Engineer: The target is an AMP-binding enzyme.

Target sequence: MIITSGYRVSPQEVEGAIADHPAVADAAVIGVPDDERGTVPKAFVVTTDEDRQTPELKERIGDRVKDGLAPYEYPRTIEFVDELPKTSTGKVRRQTLRERAGITDS

Starting binder sequence: GGGGEEEELEENVRTFGEAWEAAYRVLERRKKYYSEKELEREVEFQVIQMVYWFLWDLDWDYKEIERFVERNEEAIELLIRILYEQVKSQ

Computed backbone of the complex, before any changes:
Amino acid sequence: MIITSGYRVSPQEVEGAIADHPAVADAAVIGVPDDERGTVPKAFVVTTDEDRQTPELKERIGDRVKDGLAPYEYPRTIEFVDELPKTSTGKVRRQTLRERAGITDS
Amino acid sequence: GGGGEEEELEENVRTFGEAWEAAYRVLERRKKYYSEKELEREVEFQVIQMVYWFLWDLDWDYKEIERFVERNEEAIELLIRILYEQVKSQ
């Protein structure tokens, strides 16, 4: 067995930690390439109140998730969005988020 | 459309390639600080990160990803070996 139990990768736990914040109405995460860590989470957050989309709120959300996550699970960035792209059954379309973030290219 | 499947596959291959390059660059830069055992472990970590996030971004749920990894340990071990040898050969 070469897959170790010492490193857990749980995008669902990262999303859950973000979504537990009271100011977060909805959240999604994707994996993005990063020069310092390889693949890291990027979060897209819909806030409960659009007037509260401040840098200070991003910091509070980021600090909140650190309590329940390992350092390699911390989102590198948090982006506020008005809505998440979803299928007709309500599932987030993560590939669409990747394209909107410009991760794939121009 | 059937055409969309071929374009989606090409995009998925490119996306995994970008993740692979990012992992390679991180490991190559850091390998001078690692023992051989630490390097093996860091390569494994990077491959597992790549696989989980790649499948997650394809809208797989977490349980599907776990089953895939468990059922495909040999393929994942091959990826780990390939990346390790690539990093070590520098």
């Amino acid at each position: 067995m070469i897959i170790t139990s010492g490193y857990r990768v749980s995008p669902q736990e990262v999303e859950g930690a973000i979504a537990d914040h009271p100011a977060v109405a909805d959240a999604a995460v994707i994996g993005v390439p990063d020069d310092e860590r390889g693949t890291v989470p990027k979060a897209f957050v819909v806030t409960t109140d659009e007037d509260r989309q401040t840098p200070e709120l991003k910091e509070r959300i980021g600090d909140r998730v650190k309590d329940g996550l390992a350092p390699y699970e911390y989102p590198r960035t948090i982006e506020f969005v008005d809505e998440l792209p979803k299928t007709s059954t309500g599932k987030v379309r993560r590939q669409t988020l990747r394209e909107r973030a410009g991760i794939t290219d121009s | 459309g059937g055409g969309g499947e071929e374009e989606e596959l090409e995009e998925n291959v490119r996306t995994f390639g970008e993740a692979w390059e990012a992992a390679y660059r991180v490991l190559e830069r850091r390998k001078k600080y690692y023992s051989e055992k630490e390097l093996e472990r860091e390569v494994e970590f990077q491959v597992i990160q790549m696989v989980y996030w790649f499948l997650w971004d394809l809208d797989w749920d977490y349980k599907e990803i776990e089953r895939f990894v468990e059922r495909n340990e040999e393929a994942i071990e091959l990826l780990i070996r390939i990346l390790y040898e690539q990093v070590k050969s520098q």

Analyst: All structures and outcomes here come from assessing computer-modelled interfaces, not from measurement.

Engineer: What does W53->L in the binder do to complex formation?

Analyst: It is predicted to be strongly disfavoured. W53, in the binder's second helix, lies against target P11, V29, I30, G31, T39 and P41. With leucine, no reliable binding pose emerges, probably because it is too small to cover this largely nonpolar patch.

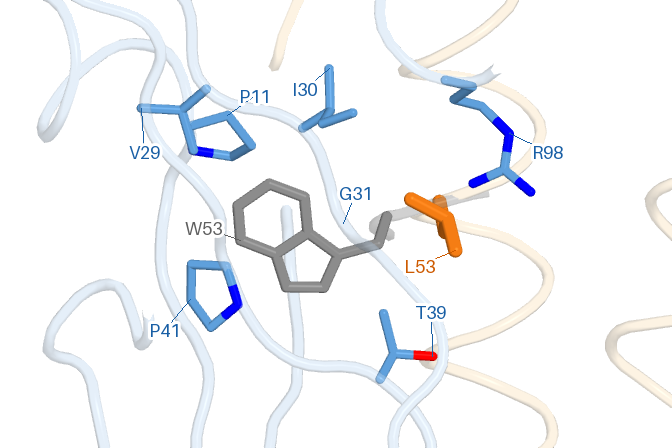
W53->L near target P11, V29, I30, G31, T39 and P41, with the old side chain gray, the new one orange and target residues blue. In every panel, a dashed line is a polar contact in that particular model; some don't hold up in repeat predictions, and the text doesn't count them.

Engineer: Tighter or looser binding after R14->P?

Analyst: Looser, by prediction. R14, in the first helix, has no lasting target contact, and proline only grazes target R98. Proline lacks the backbone NH that a helix needs, so the cost may lie in the binder's own fold.

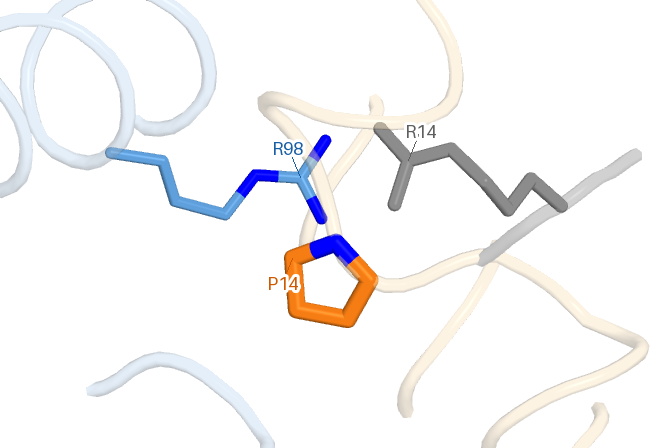
R14->P near target R98, with the old binder laid onto the new pose.

Engineer: Is the interaction likely to be reinforced by R41->E?

Analyst: No, it is predicted to be undermined. Both side chains at this second-helix position just brush target Y7, so contacts don't explain it. The charge reversal may be responsible.

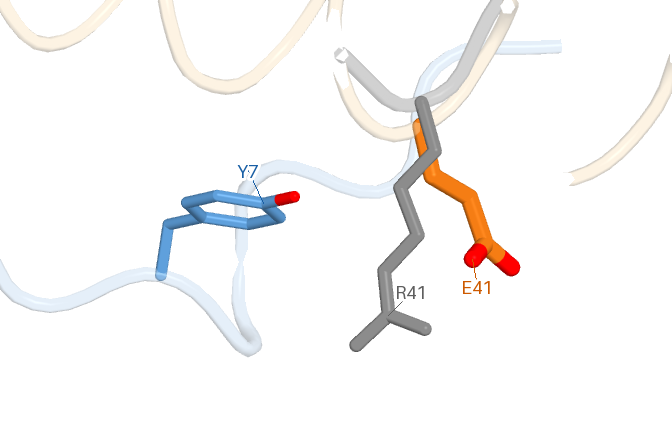
R41->E beside target Y7.

Engineer: How would you classify E44->F + I48->S for affinity?

Analyst: About neutral in the model, so the parent sequence stays. In the second helix, E44 rests on target I2 and I3 and hydrogen-bonds to the backbone of I3 and T4, while phenylalanine keeps only the I3 packing. Serine retains I48's faint touch on target V9 but not on I3. Binder Y62 gains packing on V9, and binder E11 nears the like-charged target E99. Gains and losses may cancel.

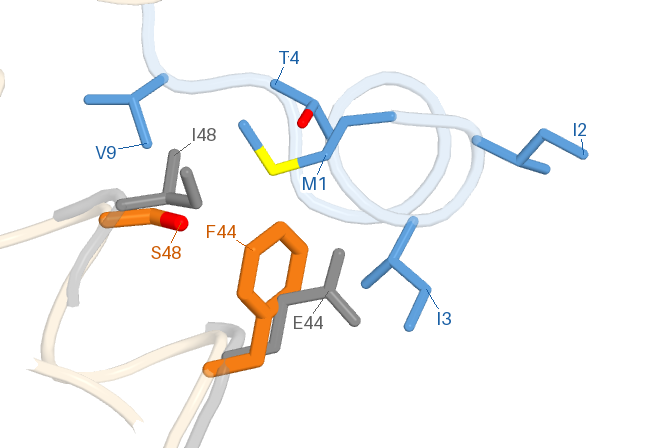
E44->F + I48->S near target I2, I3, T4 and V9.

Engineer: Does the D57->P variant bind more tightly than the parent sequence?

Analyst: No, far less tightly according to the prediction, and with no dependable pose. D57, late in the second helix, sits on target I30 and hydrogen-bonds to the G31 backbone. Proline has no polar side chain and probably distorts the helix.

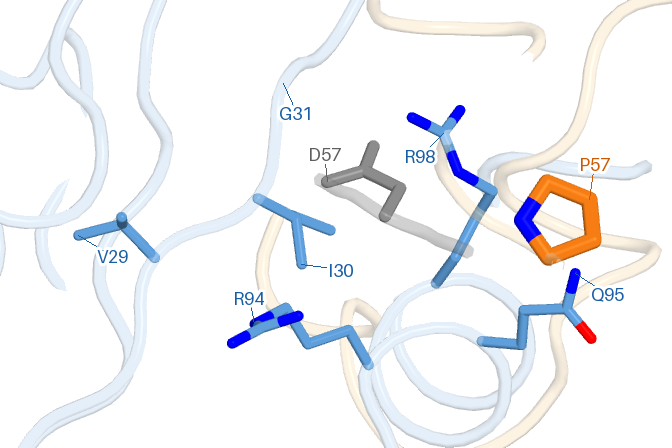
D57->P near target I30 and G31, with the variant laid onto the earlier design's pose.

Engineer: And complex formation with D57->N?

Analyst: It is predicted to be favoured, and this becomes the parent sequence. Asparagine keeps the bond to target G31 and adds a backbone-to-backbone bond with target Q95, though the I30 packing goes, as do binder Q49's packing on V9 and bond to T39. A neutral amide, able to both donate and accept hydrogen bonds, may suit this stretch of target backbone better than a charge.

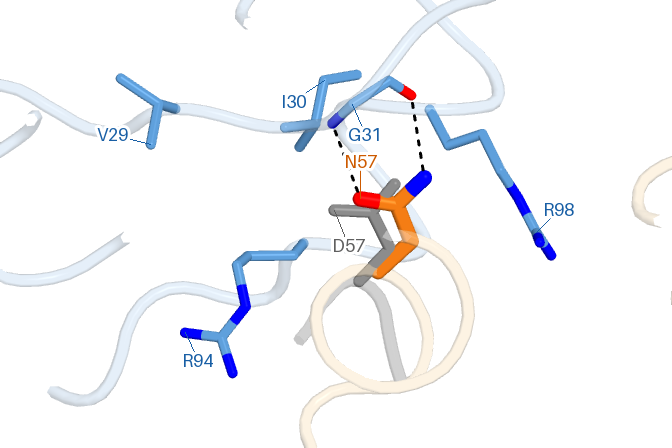
D57->N near target V29, I30, G31 and R94.

Engineer: Does V26->M tighten or loosen binding?

Analyst: The model says it loosens it. V26, in the first helix, leans on E36 and R37 in a target loop, and methionine keeps only E36. Binder E44 and Q49 gain packing on target T4 and V9, but compact valine seems to fit the loop better.

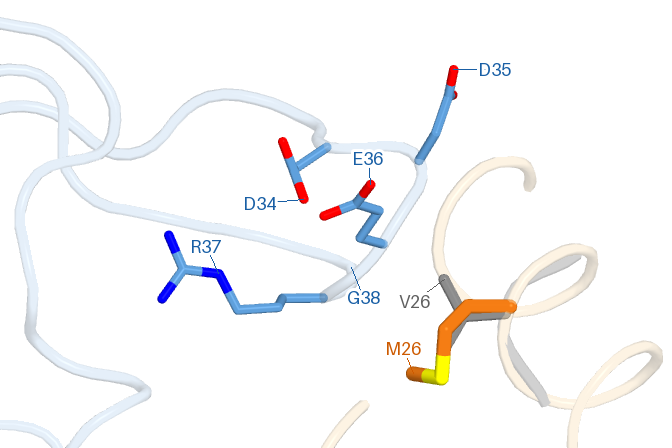
V26->M beside target E36 and R37.

Engineer: Would W53->N + E73->R reinforce the interaction?

Analyst: No, it is expected to be badly undermined, with no convincing pose. Small, polar asparagine replaces the ring covering the patch around target P11 and I30, while E73, in the third helix, has no stable contact to lose. Position 53 is the likelier cause, though this step cannot separate the swaps.

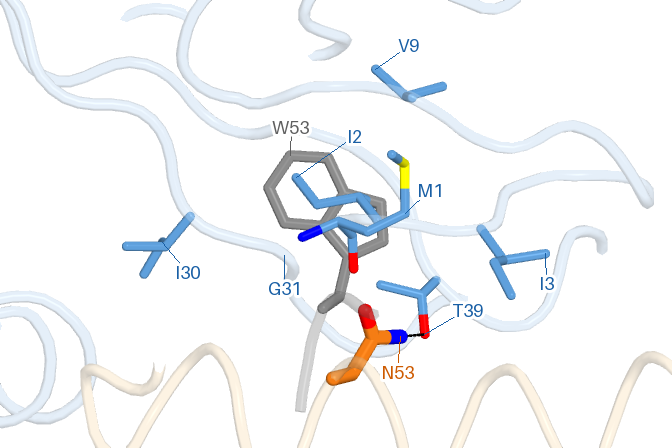
W53->N near target V9, I30, G31 and T39.

Engineer: Is W53->L + L58->I enhancing, neutral or detrimental?

Analyst: Strongly detrimental to predicted affinity. L53 touches target V9, P11, G31, T39 and V40, but misses V29, I30 and P41. I58, ending the second helix, meets target Q95 as leucine does. Binder Q49 regains V9 and T39, while A22 loses target P33 and Y62 its bond to V9. The missing tryptophan probably matters most.

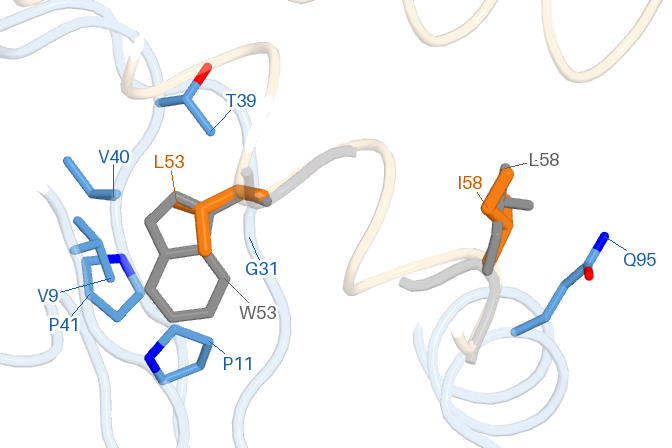
W53->L + L58->I near target V9, P11, G31, T39 and Q95.

Engineer: Does E8->L + V26->K bind more tightly than the parent sequence?

Analyst: No, it is predicted to bind far less tightly, and no trustworthy pose appears. E8, in the first helix, only skims target Q95, whereas V26 rests on E36 and R37. Lysine, long like methionine, may fit that loop poorly, but either swap could be responsible.

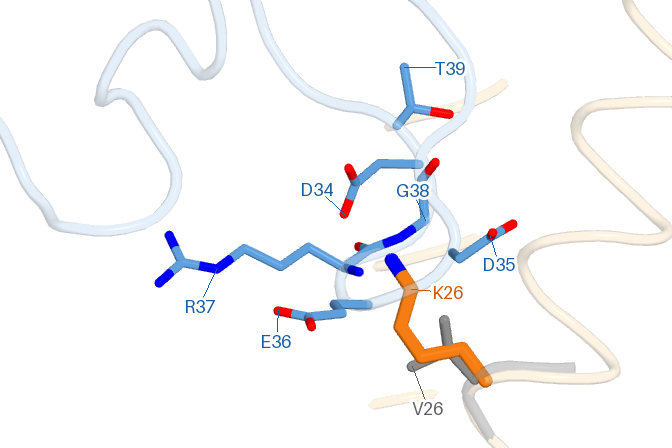
V26->K near target E36 and R37, with the variant laid onto the earlier design's pose.

Engineer: How does F45->L + Q46->R affect complex formation?

Analyst: The prediction strongly disfavours it. In the second helix, leucine still meets target Y7 and Y72, but without an aromatic ring. Q46 bonds to the target R37 backbone, whereas arginine lies against R37 and bonds to the E36 backbone. Binder A22 loses P33 and G38, V26 loses R37, and E8 nears the like-charged target E99. Despite new contacts from binder T15 to P33 and R30 to E36, the first helix seems less well seated.

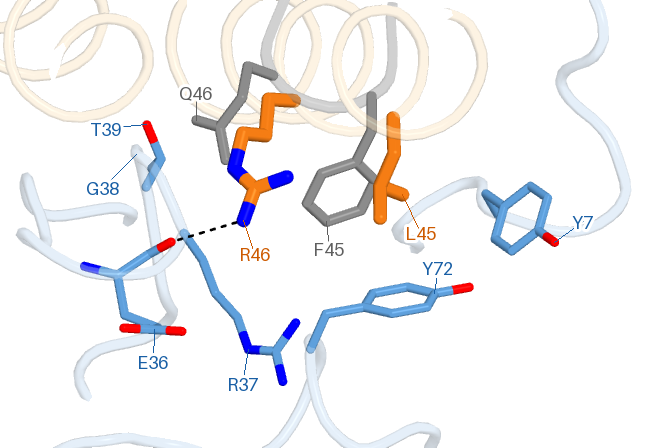
F45->L + Q46->R near target Y7, E36, R37 and Y72.

Engineer: Tighter or looser with Q46->E + D59->I?

Analyst: Much looser in the prediction, without a reliable pose. Glutamate puts a charge where Q46 bonds to the target R37 backbone. D59, in the loop after the second helix, nestles against target R93 and R94, with a salt bridge to R94 and a bond to its backbone. Isoleucine cannot supply that charge pairing, though the blame may be shared.

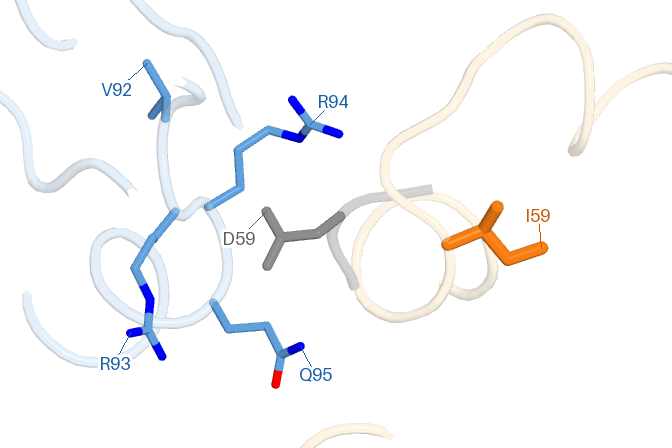
D59->I near target R93 and R94, with the variant laid onto the earlier design's pose.

Engineer: Is E77->Q likely to strengthen the interaction?

Analyst: No, the model leaves it about as is, so the swap is not kept. E77, in the third helix, bonds to the backbone of target M1, while glutamine merely brushes I2. That bond at the chain's tip appears dispensable.

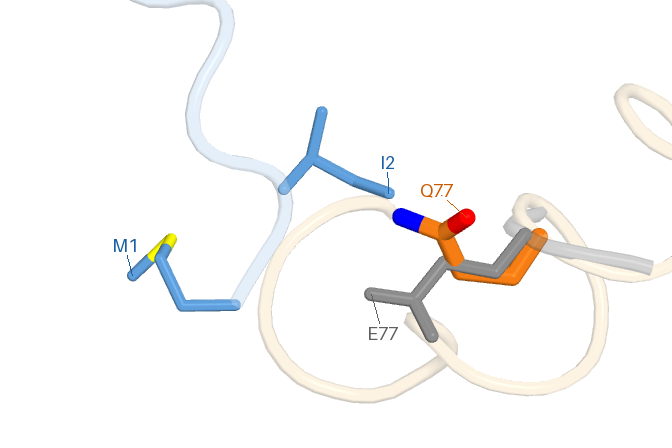
E77->Q near target M1 and I2.

Engineer: How would you class the effect of R41->K?

Analyst: Roughly neutral for predicted affinity, and the parent sequence stands. Lysine grazes target Y7 just as arginine does. Given the glutamate result, positive charge may matter more here than exact shape.

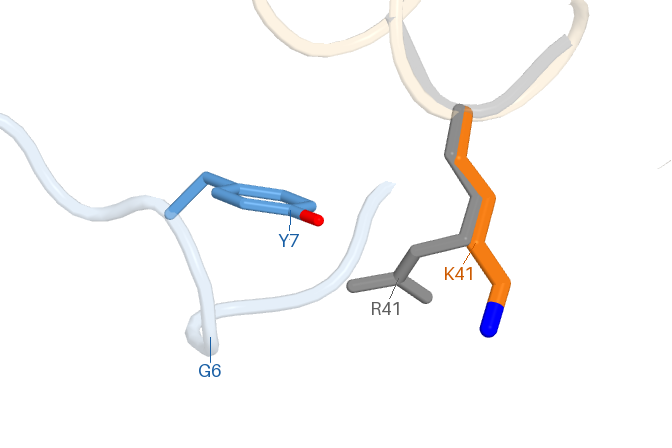
R41->K near target G6 and Y7.

Engineer: With N57 in place, does W53->L alone bind more tightly than the parent sequence?

Analyst: No, the model has it binding far less tightly. Leucine keeps target P11, G31 and T39 but loses V29, I30 and P41. New contacts from binder I48 to target R8 and Q49 to V9 don't compensate. So this swap is costly even without L58->I.

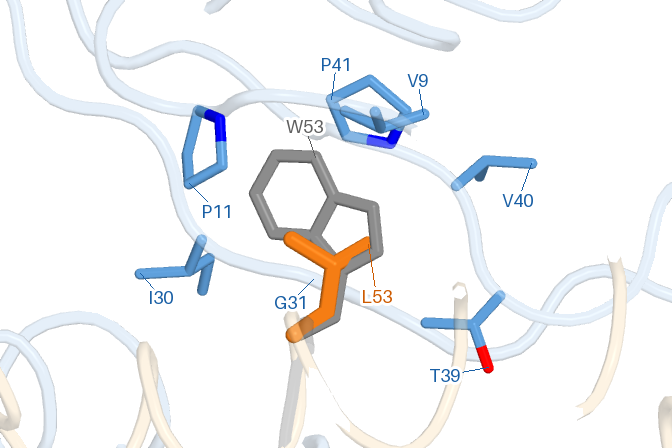
W53->L near target P11, I30, G31, T39 and P41.

Engineer: What happens to complex formation with A22->S + V69->T?

Analyst: It is predicted to be heavily disfavoured. In the first helix, serine keeps alanine's packing on target P33 and G38 and adds bonds to the D34 and G38 backbone. Binder E44 also gains a bond to target T4. Neither residue at third-helix position 69 holds a steady target contact. The contacts don't explain the loss; burying polar groups or weakening the helices might.

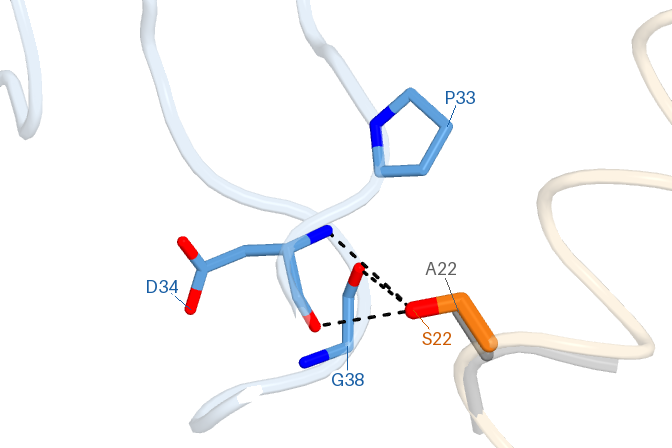
A22->S near target P33, D34 and G38.

Engineer: Is binding tighter or looser after W53->Q?

Analyst: Far looser, as modelled, with no credible pose. Glutamine is polar and lacks the broad ring that spans target P11, V29, I30 and P41. Together with leucine's results, this suggests that greasiness alone is not enough and size matters too.

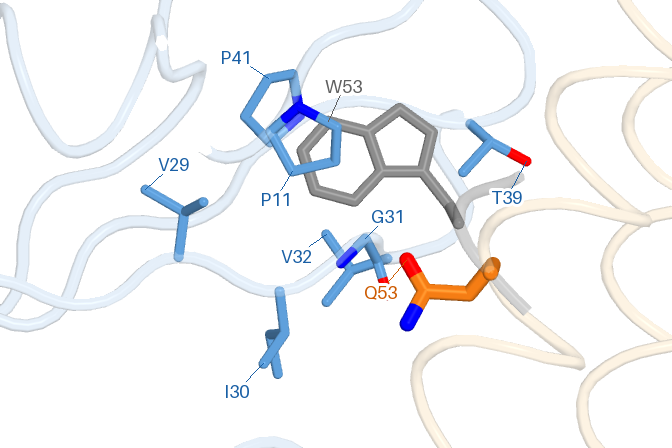
W53->Q near target P11, V29, I30 and P41, with the variant laid onto the earlier design's pose.

Engineer: Does A19->M + Q49->N reinforce the interaction?

Analyst: Yes, it is predicted to, and both swaps are kept. In the first helix, methionine settles on target T39, which alanine hardly reaches. In the second, Q49 only skims target V9, T39 and Y72, whereas the shorter asparagine packs against V9 and bonds to the T39 backbone. Binder E42 also gains a bond to target Y7. A closer fit around T39 may explain it, but neither swap can be credited alone.

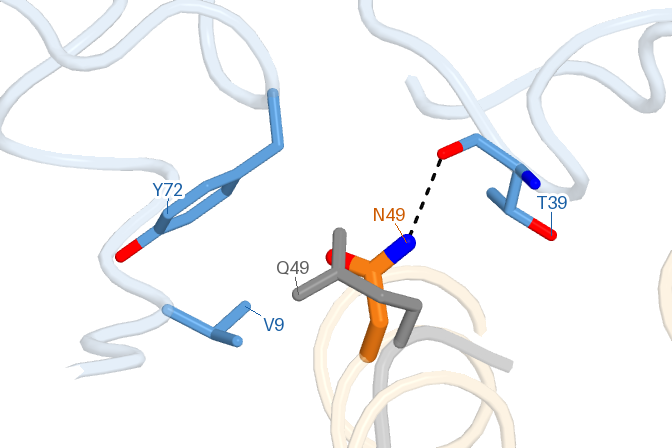
Q49->N near target V9, T39 and Y72.

Engineer: Which design comes out best overall?

Analyst: The one carrying A19->M + Q49->N + D57->N, which is predicted to bind better than the start and has a confidently modelled interface.

Final binder sequence: GGGGEEEELEENVRTFGEMWEAAYRVLERRKKYYSEKELEREVEFQVINMVYWFLWNLDWDYKEIERFVERNEEAIELLIRILYEQVKSQ

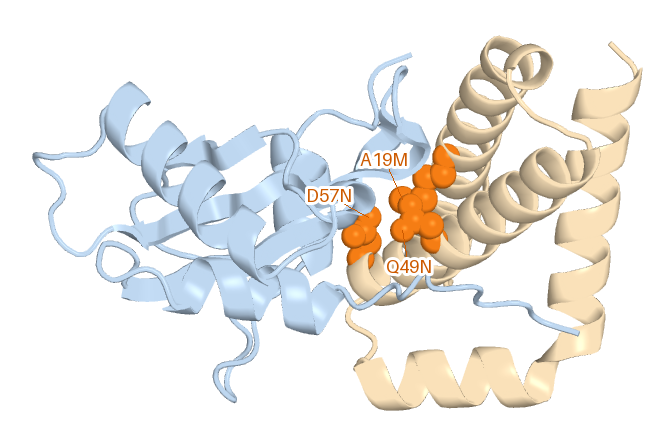
The whole final complex, target pale blue and binder pale orange, with side chains that differ from the start as orange spheres.

Engineer: What does this target want from a binder?

Analyst: The predictions favour a large aromatic side chain at binder position 53, where tryptophan covers the target patch of P11, V29, I30, G31, T39 and P41. Nearby, they favour a neutral amide at 57 for the G31 backbone, and M19 together with N49 around T39. Compact V26 suits the loop at E36 and R37, and position 41 does better with a positive charge than a negative one.

Binder A22, F45, Q46 and D59 look worth keeping, for target P33, the tyrosines Y7 and Y72, the R37 backbone and R94 respectively, though each is changed only in a pair. W56 also lies against target P11, Q12 and R94, but is untested. Positions 44, 48 and 77 appear more forgiving. The predictions argue against smaller or polar residues at 53, long ones at 26, prolines in the helices, and assuming that extra hydrogen bonds mean tighter binding.